The target was RimI, a ribosomal protein S18 acetylase from Flavobacteriaceae: MKVEITDFRENDRERLQQIYFEVRNTTFTWLPQDSIDITSFNKDTEGEYILVARAGKKIVGFASVWLQDGFLHHLYISNQYQRKGIGTMLLNKVIENADYDLTLKCLKQNDLGINFYLKSGWEAVSEGISNEGEYILFKYHISR

The starting design was a 75-residue minibinder: MRRRRRYRRLASSSPARTGHSPQVTVEDPDGRTATVAPSGNVYLSVDGRRRLAPLDQQEPATLDEAEALAERVLA

Backbone model:
Amino acid sequence: MKVEITDFRENDRERLQQIYFEVRNTTFTWLPQDSIDITSFNKDTEGEYILVARAGKKIVGFASVWLQDGFLHHLYISNQYQRKGIGTMLLNKVIENADYDLTLKCLKQNDLGINFYLKSGWEAVSEGISNEGEYILFKYHISR
Amino acid sequence: MRRRRRYRRLASSSPARTGHSPQVTVEDPDGRTATVAPSGNVYLSVDGRRRLAPLDQQEPATLDEAEALAERVLA
Repeated sequence: MKVEITDFRENDRERLQQIYFEVRNTTFTWLPQDSIDITSFNKDTEGEYILVARAGKKIVGFASVWLQDGFLHHLYISNQYQRKGIGTMLLNKVIENADYDLTLKCLKQNDLGINFYLKSGWEAVSEGISNEGEYILFKYHISR
Repeated sequence: MRRRRRYRRLASSSPARTGHSPQVTVEDPDGRTATVAPSGNVYLSVDGRRRLAPLDQQEPATLDEAEALAERVLA
């Protein structure tokens, strides 16, 4: 399966909304299901820089970055395409484009996410509590 | 006055959207600044260099909380 990472295009939006809804409902199973709807993607990514993963004509994942903060806000892979290295490809593209250290927050209940970021070279540097729960703050050092 | 930590607010803004922290930048008498970013991250700036202040914390919900957090980093 050949996957390409491209910039966001407006005609991608509907599919990214579906992926966002699908993954949040499967990842945040400890939260009430009525906290996420299919249009939340638009509000939650407003003003962010978005990279899209494509397998041929299929959109299979995305990353969303708040550039001013160097903050990787979202990294979402469609359930059917997980464990195929797509998350790593998206991360590598985000890192390649970065001019300074990046951060992200991963909920403590997201064991798979935590293991993924540790394996991908991110450092756990502190913990916090958000309205979605306890999280680990991860940092990725950019050597330049 | 010499021992007193006087902080001044250089910049502030309300959260742009749900889930973001109020932004604030605070300066101490020595010219160091601390900034609470929309992500809730706190950055300390000294001599023109910015670095993340990795603090265990409850994310601030109000501007007063964000300012207190920034002052704590400077203290």

The site spanned several target strands and their neighbouring loops. It offered the aromatic rings of Trp66, Phe71 and Tyr135, the charges of Glu48, Asp69 and Lys105, and accessible backbone at Glu127 and Ile129. All structures and binding effects described here were computed, not measured. Each mutant was made from the running best, initially the starting design, and compared with it.

## Mutant 1: Arg17 and His20

The binder received histidine in place of Arg17 and methionine in place of His20. Arg17 had formed a salt bridge with target Glu48 and hydrogen bonds to nearby backbone, while His20 lay against target Trp66. Predicted affinity decreased sharply. No reliable bound arrangement emerged. Losing arginine's charge and reach may have mattered, but the swaps' effects could not be separated.

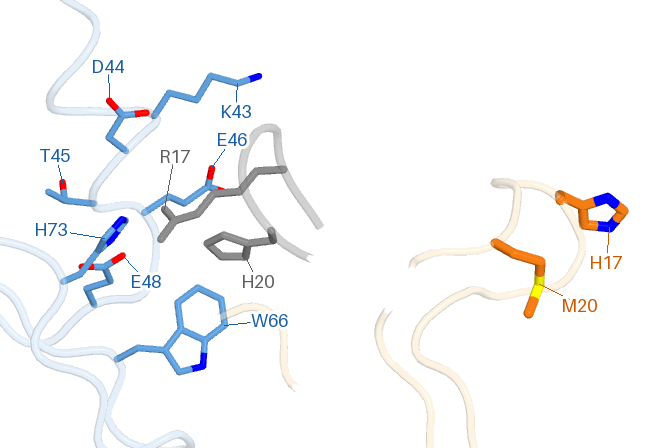
Histidine in place of Arg17 and methionine in place of His20, overlaid on the earlier pose, with old side chains gray, new ones orange and target residues, including Glu48 and Trp66, blue. Dashes in these pictures mark polar contacts in a single prediction; only those that persist from model to model count as bonds in the text.

## Mutant 2: Glu59

Aspartate went in place of binder Glu59, which had paired with target Lys105, hydrogen-bonded to Tyr135 and the Ile129 backbone, and rested against Ser130. This mutant was far inferior by the score. Its placement on the target was uncertain, perhaps because the shorter acid could not reach the same partners in this design.

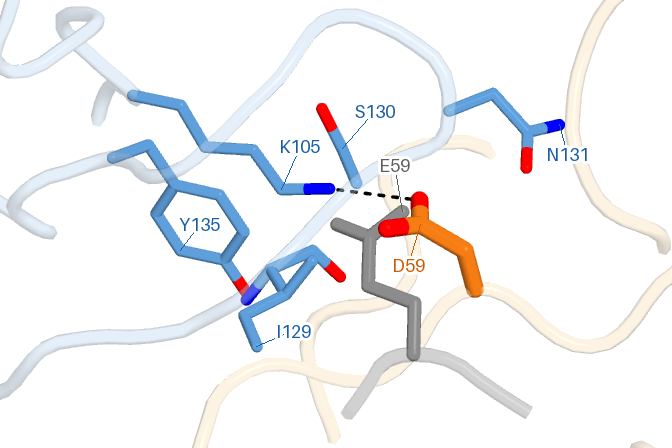
Aspartate in place of Glu59, with target Lys105, Ile129 and Tyr135.

## Mutant 3: Gly40

Glutamate was tried in place of Gly40, a binder strand residue that only grazed target Lys105. The predicted effect was strongly negative, and the complex could not be modelled with confidence. Despite the nearby positive charge, there may have been too little room for a long side chain.

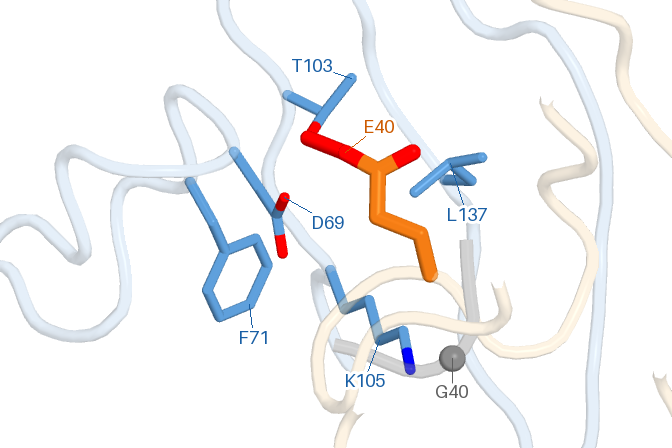
Glutamate in place of Gly40, with target Phe71, Thr103 and Lys105.

## Mutant 4: Glu59

Serine in place of binder Glu59 exchanged the acidic partner of target Lys105 and Tyr135 for a small hydroxyl group. Predicted affinity decreased, and no dependable pose was found. Serine cannot form a salt bridge, though charge alone seemed an incomplete explanation, since aspartate had fared worse.

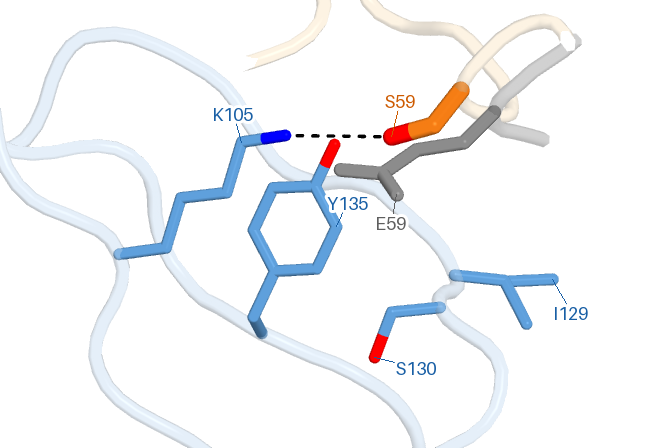
Serine in place of Glu59, with target Lys105, Ser130 and Tyr135.

## Mutant 5: Tyr43

This mutant had arginine in place of Tyr43, a binder strand residue hydrogen-bonded to both the backbone and side chain of target Asp69. By the score it was much inferior, with no trustworthy docking position. Arginine can pair with aspartate, but tyrosine's rigid ring probably positioned its hydrogen-bonding group better.

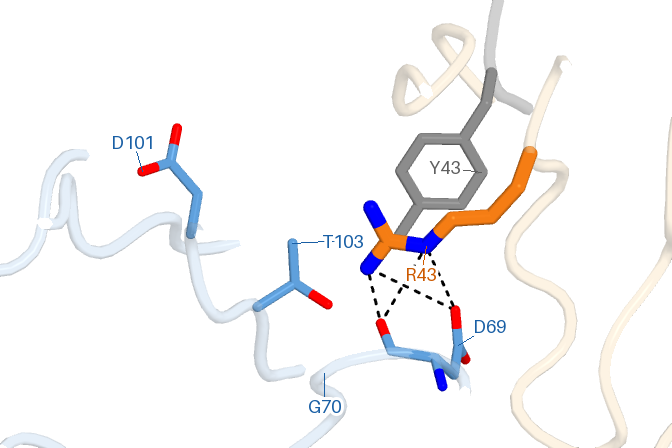
Arginine in place of Tyr43, with target Asp69, Asp101 and Thr103.

## Mutant 6: Glu59

Phenylalanine in place of binder Glu59 put a ring where the acid had met target Lys105, Ser130 and Tyr135. A large decrease in predicted affinity followed, and the binding mode was unresolved. The ring could supply neither a salt bridge nor a side-chain hydrogen bond, and its bulk may have added to the cost.

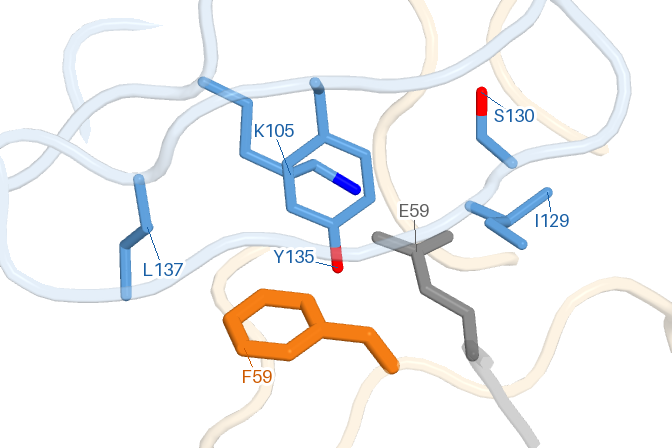
Phenylalanine in place of Glu59, with target Lys105, Tyr135 and Leu137.

## Mutant 7: Thr18 and Gln58

The binder took proline in place of Thr18 and threonine in place of Gln58. Thr18 had no persistent target contact, whereas Gln58 leaned on target Ile129. The pair was superior by the score and became the running best.

Pro18 made no lasting contact either, Thr58 only brushed Ile129, and binder Tyr43 lost its hydrogen bond to the side chain of target Asp69. These contacts did not explain the gain. Proline may have stiffened its loop, but neither swap was tested alone.

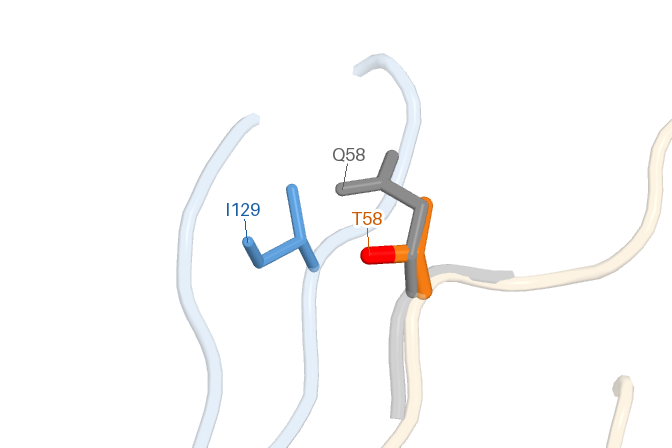
Threonine in place of Gln58, with target Ile129.

## Mutant 8: Asn41

Tyrosine went in place of Asn41, a binder strand residue hydrogen-bonded to target Thr103. Predicted affinity fell steeply, leaving no convincing pose. The large ring probably did not fit where the compact amide had.

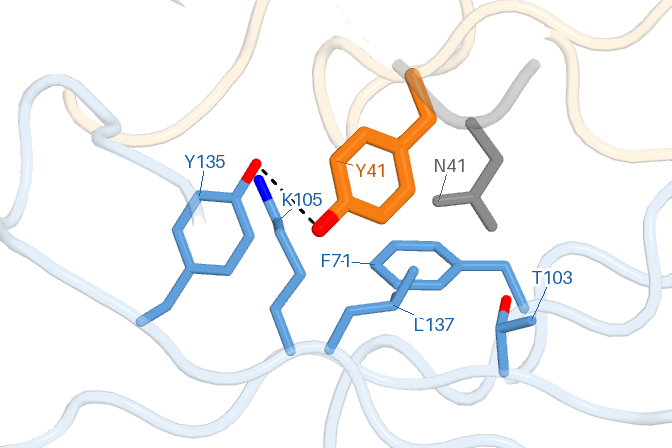
Tyrosine in place of Asn41, with target Phe71, Thr103 and Leu137.

## Mutant 9: Gln57 and Thr58

Lysine in place of Gln57 came with proline in place of Thr58. Binder Gln57 had made backbone hydrogen bonds with target Glu127 and Ile129, and Thr58 lightly touched Ile129. The predicted effect was large and negative, and the binder could not be placed reliably. Proline restricts the backbone and lacks an amide hydrogen, so it may have disturbed this pairing, though lysine could also have contributed.

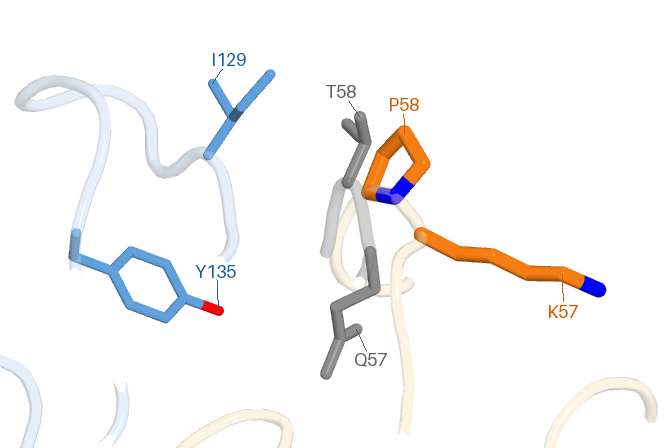
Lysine in place of Gln57 and proline in place of Thr58, with target Ile129 and Tyr135.

## Mutant 10: Thr58

Tryptophan was put in place of binder Thr58, which had only skimmed target Ile129. The mutant proved far inferior by the score. Trp58 did settle against Ile129, but binder Gln57 lost its backbone hydrogen bond with target Glu127. Accommodating the ring may have pulled the loop out of alignment with the target strand.

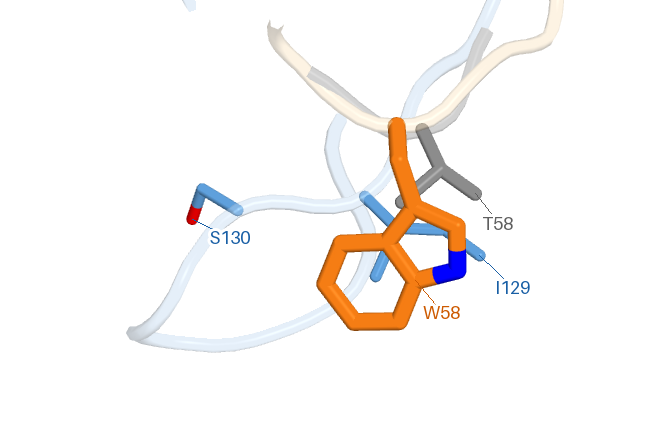
Tryptophan in place of Thr58, with target Ile129 and Ser130.

## Mutant 11: Ser39

Threonine in place of binder Ser39 added a methyl group to a residue that touched target Phe71 and hydrogen-bonded through its backbone to Asp69 and Lys105. Predicted affinity increased, and the swap was carried forward.

Thr39 kept the Phe71 and Lys105 contacts, gave up the Asp69 bond and reached target Trp66, while binder Tyr43 gained packing against Asp69. The methyl probably fitted this aromatic patch more snugly or steadied the loop.

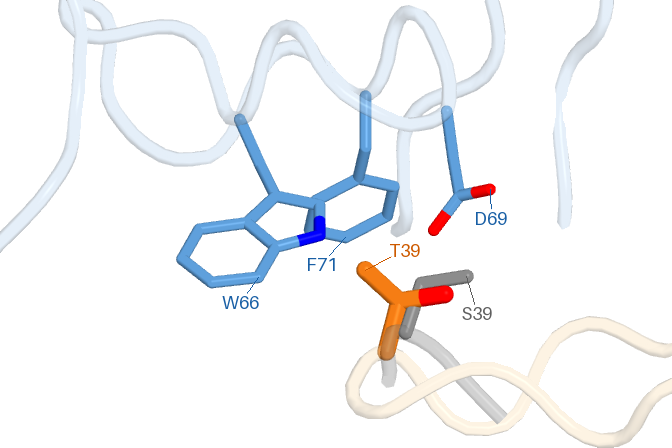
Threonine in place of Ser39, with target Trp66, Asp69 and Phe71.

## Mutant 12: Gln57

Histidine went in place of binder Gln57, whose backbone paired with target Glu127 and Ile129. Predicted affinity was essentially unchanged, so the running best stood. His57 retained the pairing, which may explain the tolerance. Elsewhere, binder Thr58 gained packing against Ile129, and binder Tyr43 lost its bond to the backbone of target Asp69.

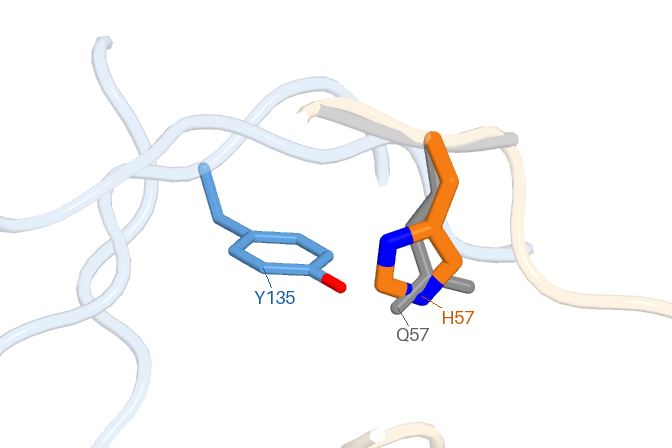
Histidine in place of Gln57, with target Tyr135.

## Mutant 13: Asp56

Asparagine in place of binder Asp56 neutralised a side chain hydrogen-bonded to the backbone of target Glu127. The predicted effect was about neutral, and aspartate stayed. Asn56 made the same bond, suggesting that a group of this shape did not need a charge.

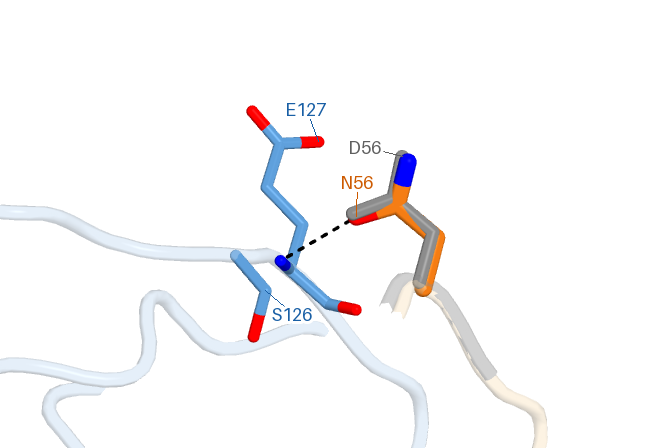
Asparagine in place of Asp56, with target Ser126 and Glu127.

## Mutant 14: Arg17

Glutamine was tried in place of binder Arg17, which formed a salt bridge with target Glu48 and bonded to the backbone of Lys43 and Glu46. Predicted affinity decreased greatly. The binder shifted, with Gln17 lying against target Asp44 and hydrogen-bonding to His73. Arginine's length and charge had probably helped set the earlier orientation.

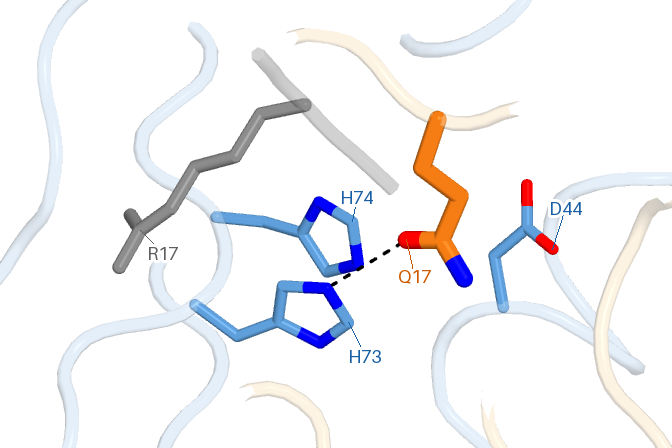
Glutamine in place of Arg17, with the old binder overlaid on the new pose beside target Asp44, His73 and His74.

## Mutant 15: Asp56

Serine in place of binder Asp56 shortened the side chain that bonded to the backbone of target Glu127. The result was markedly inferior by the score. Ser56 still made that bond, so the contacts did not account for the large loss. Given that asparagine was tolerated, side-chain length or shape may have mattered.

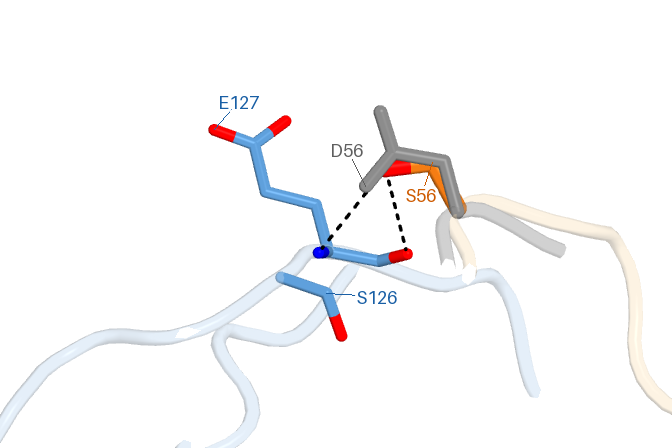
Serine in place of Asp56, with target Ser126 and Glu127.

## Mutant 16: Glu59

Aspartate in place of Glu59 was tried again, now in a binder carrying Pro18, Thr39 and Thr58. Glu59 still engaged target Lys105, Ile129, Ser130 and Tyr135. The predicted effect was positive, making this mutant the running best.

Asp59 kept all those interactions, while binder Thr39 lost contact with target Trp66, so the contacts offered no clear reason for the gain. The same swap had been strongly unfavorable in the starting design. The intervening swaps may have positioned the loop so that a shorter, less flexible acid could reach its partners.

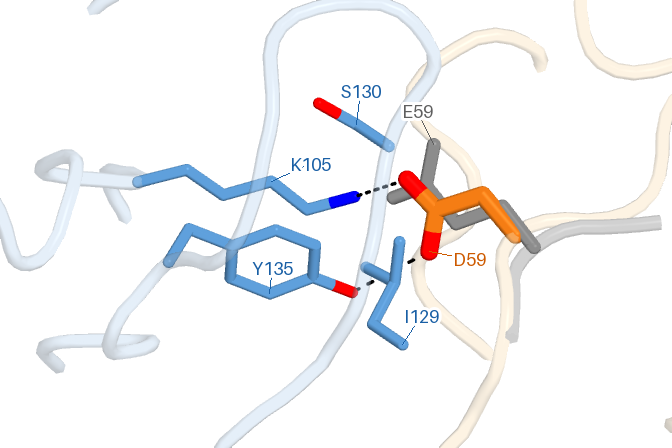
Aspartate in place of Glu59, with target Lys105, Ile129, Ser130 and Tyr135.

## Mutant 17: Gln57

Phenylalanine went in place of binder Gln57, the backbone partner of target Glu127 and Ile129. Predicted affinity decreased. Phe57 kept the Ile129 bond but lost the one to Glu127, although binder Thr58 gained packing against Ile129. Unlike the polar histidine, this larger, nonpolar ring may have nudged the backbone out of line.

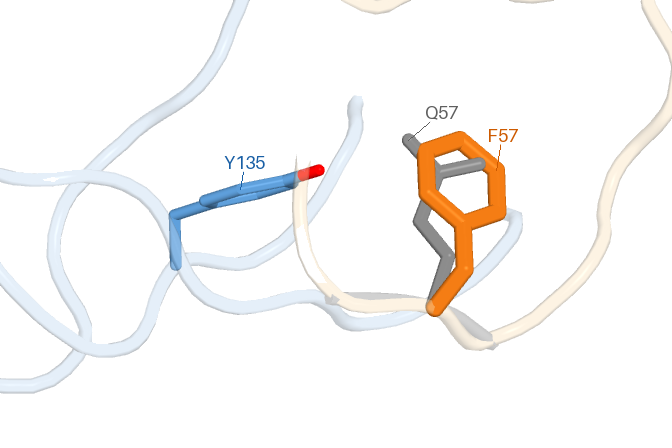
Phenylalanine in place of Gln57, with target Tyr135.

## Mutant 18: Pro18 and Thr39

Threonine in place of Pro18 and serine in place of Thr39 restored two original binder residues. By now Pro18 rested against target Trp66 and His73, while Thr39 touched target Phe71 and bonded through its backbone to Lys105. The predicted effect was strongly negative.

The binder moved, bringing Thr18 against target Leu107. Ser39 kept the Phe71 and Lys105 contacts, and both it and binder Tyr43 gained hydrogen bonds to target Asp69. The extra bonds apparently could not compensate. Pro18, Thr39 or both may have supported the pose that suited Asp59.

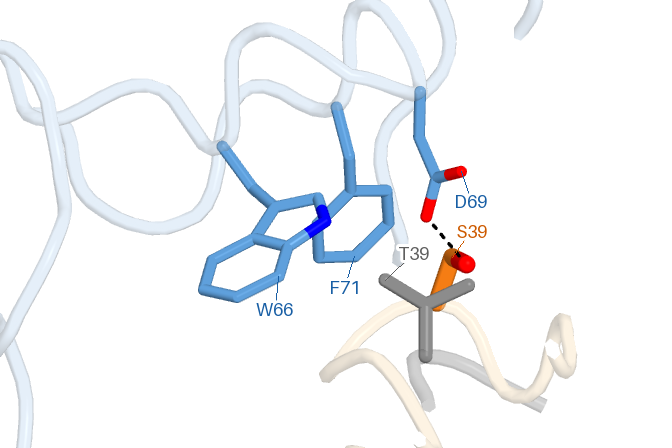
Serine in place of Thr39, with target Trp66, Asp69 and Phe71.

## What the target wanted

The overall best was mutant 16: MRRRRRYRRLASSSPARPGHSPQVTVEDPDGRTATVAPTGNVYLSVDGRRRLAPLDQTDPATLDEAEALAERVLA

It carried proline in place of Thr18, threonine in place of both Ser39 and Gln58, and aspartate in place of Glu59. It was far superior to the start by the score, and its interface was predicted with confidence.

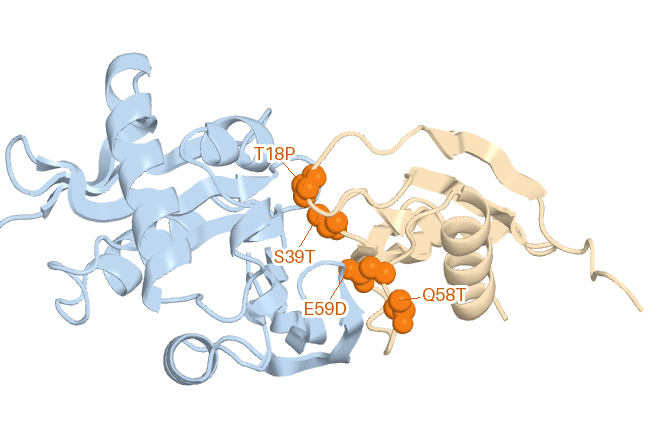
The final complex, with the target pale blue, the binder pale orange and side chains that differ from the start as orange spheres.

The predictions favored a binder loop at positions 56 to 59 that hydrogen-bonded to the target backbone at Glu127 and Ile129. That meant aspartate or asparagine at 56, glutamine or histidine at 57, a modest side chain such as threonine at 58, and an acid at 59 facing target Lys105 and Tyr135. Aspartate was preferred there only after other swaps were in place.

Around target Trp66, Phe71 and His73, the favored combination was binder Pro18 and Thr39, with Pro38 also in contact. Arginine remained the preferred residue at binder position 17, although in the final model it lay against Trp66 without its earlier salt bridge. On the binder strand, the predictions favored tiny Gly40, compact Asn41 for target Thr103, and Tyr43 for target Asp69. Binder Arg50 also paired with Asp69, and binder Leu52 nestled against target Thr103, Leu137 and Lys139, but neither was varied.

The predictions argued against bulky replacements at binder positions 40, 41, 58 and 59, serine at 56 or 59, phenylalanine at 57, and adding a charge at 40 or 43 merely because an opposite one lay nearby. They generally favored preserving the pose and backbone pairing over gaining an extra side-chain contact.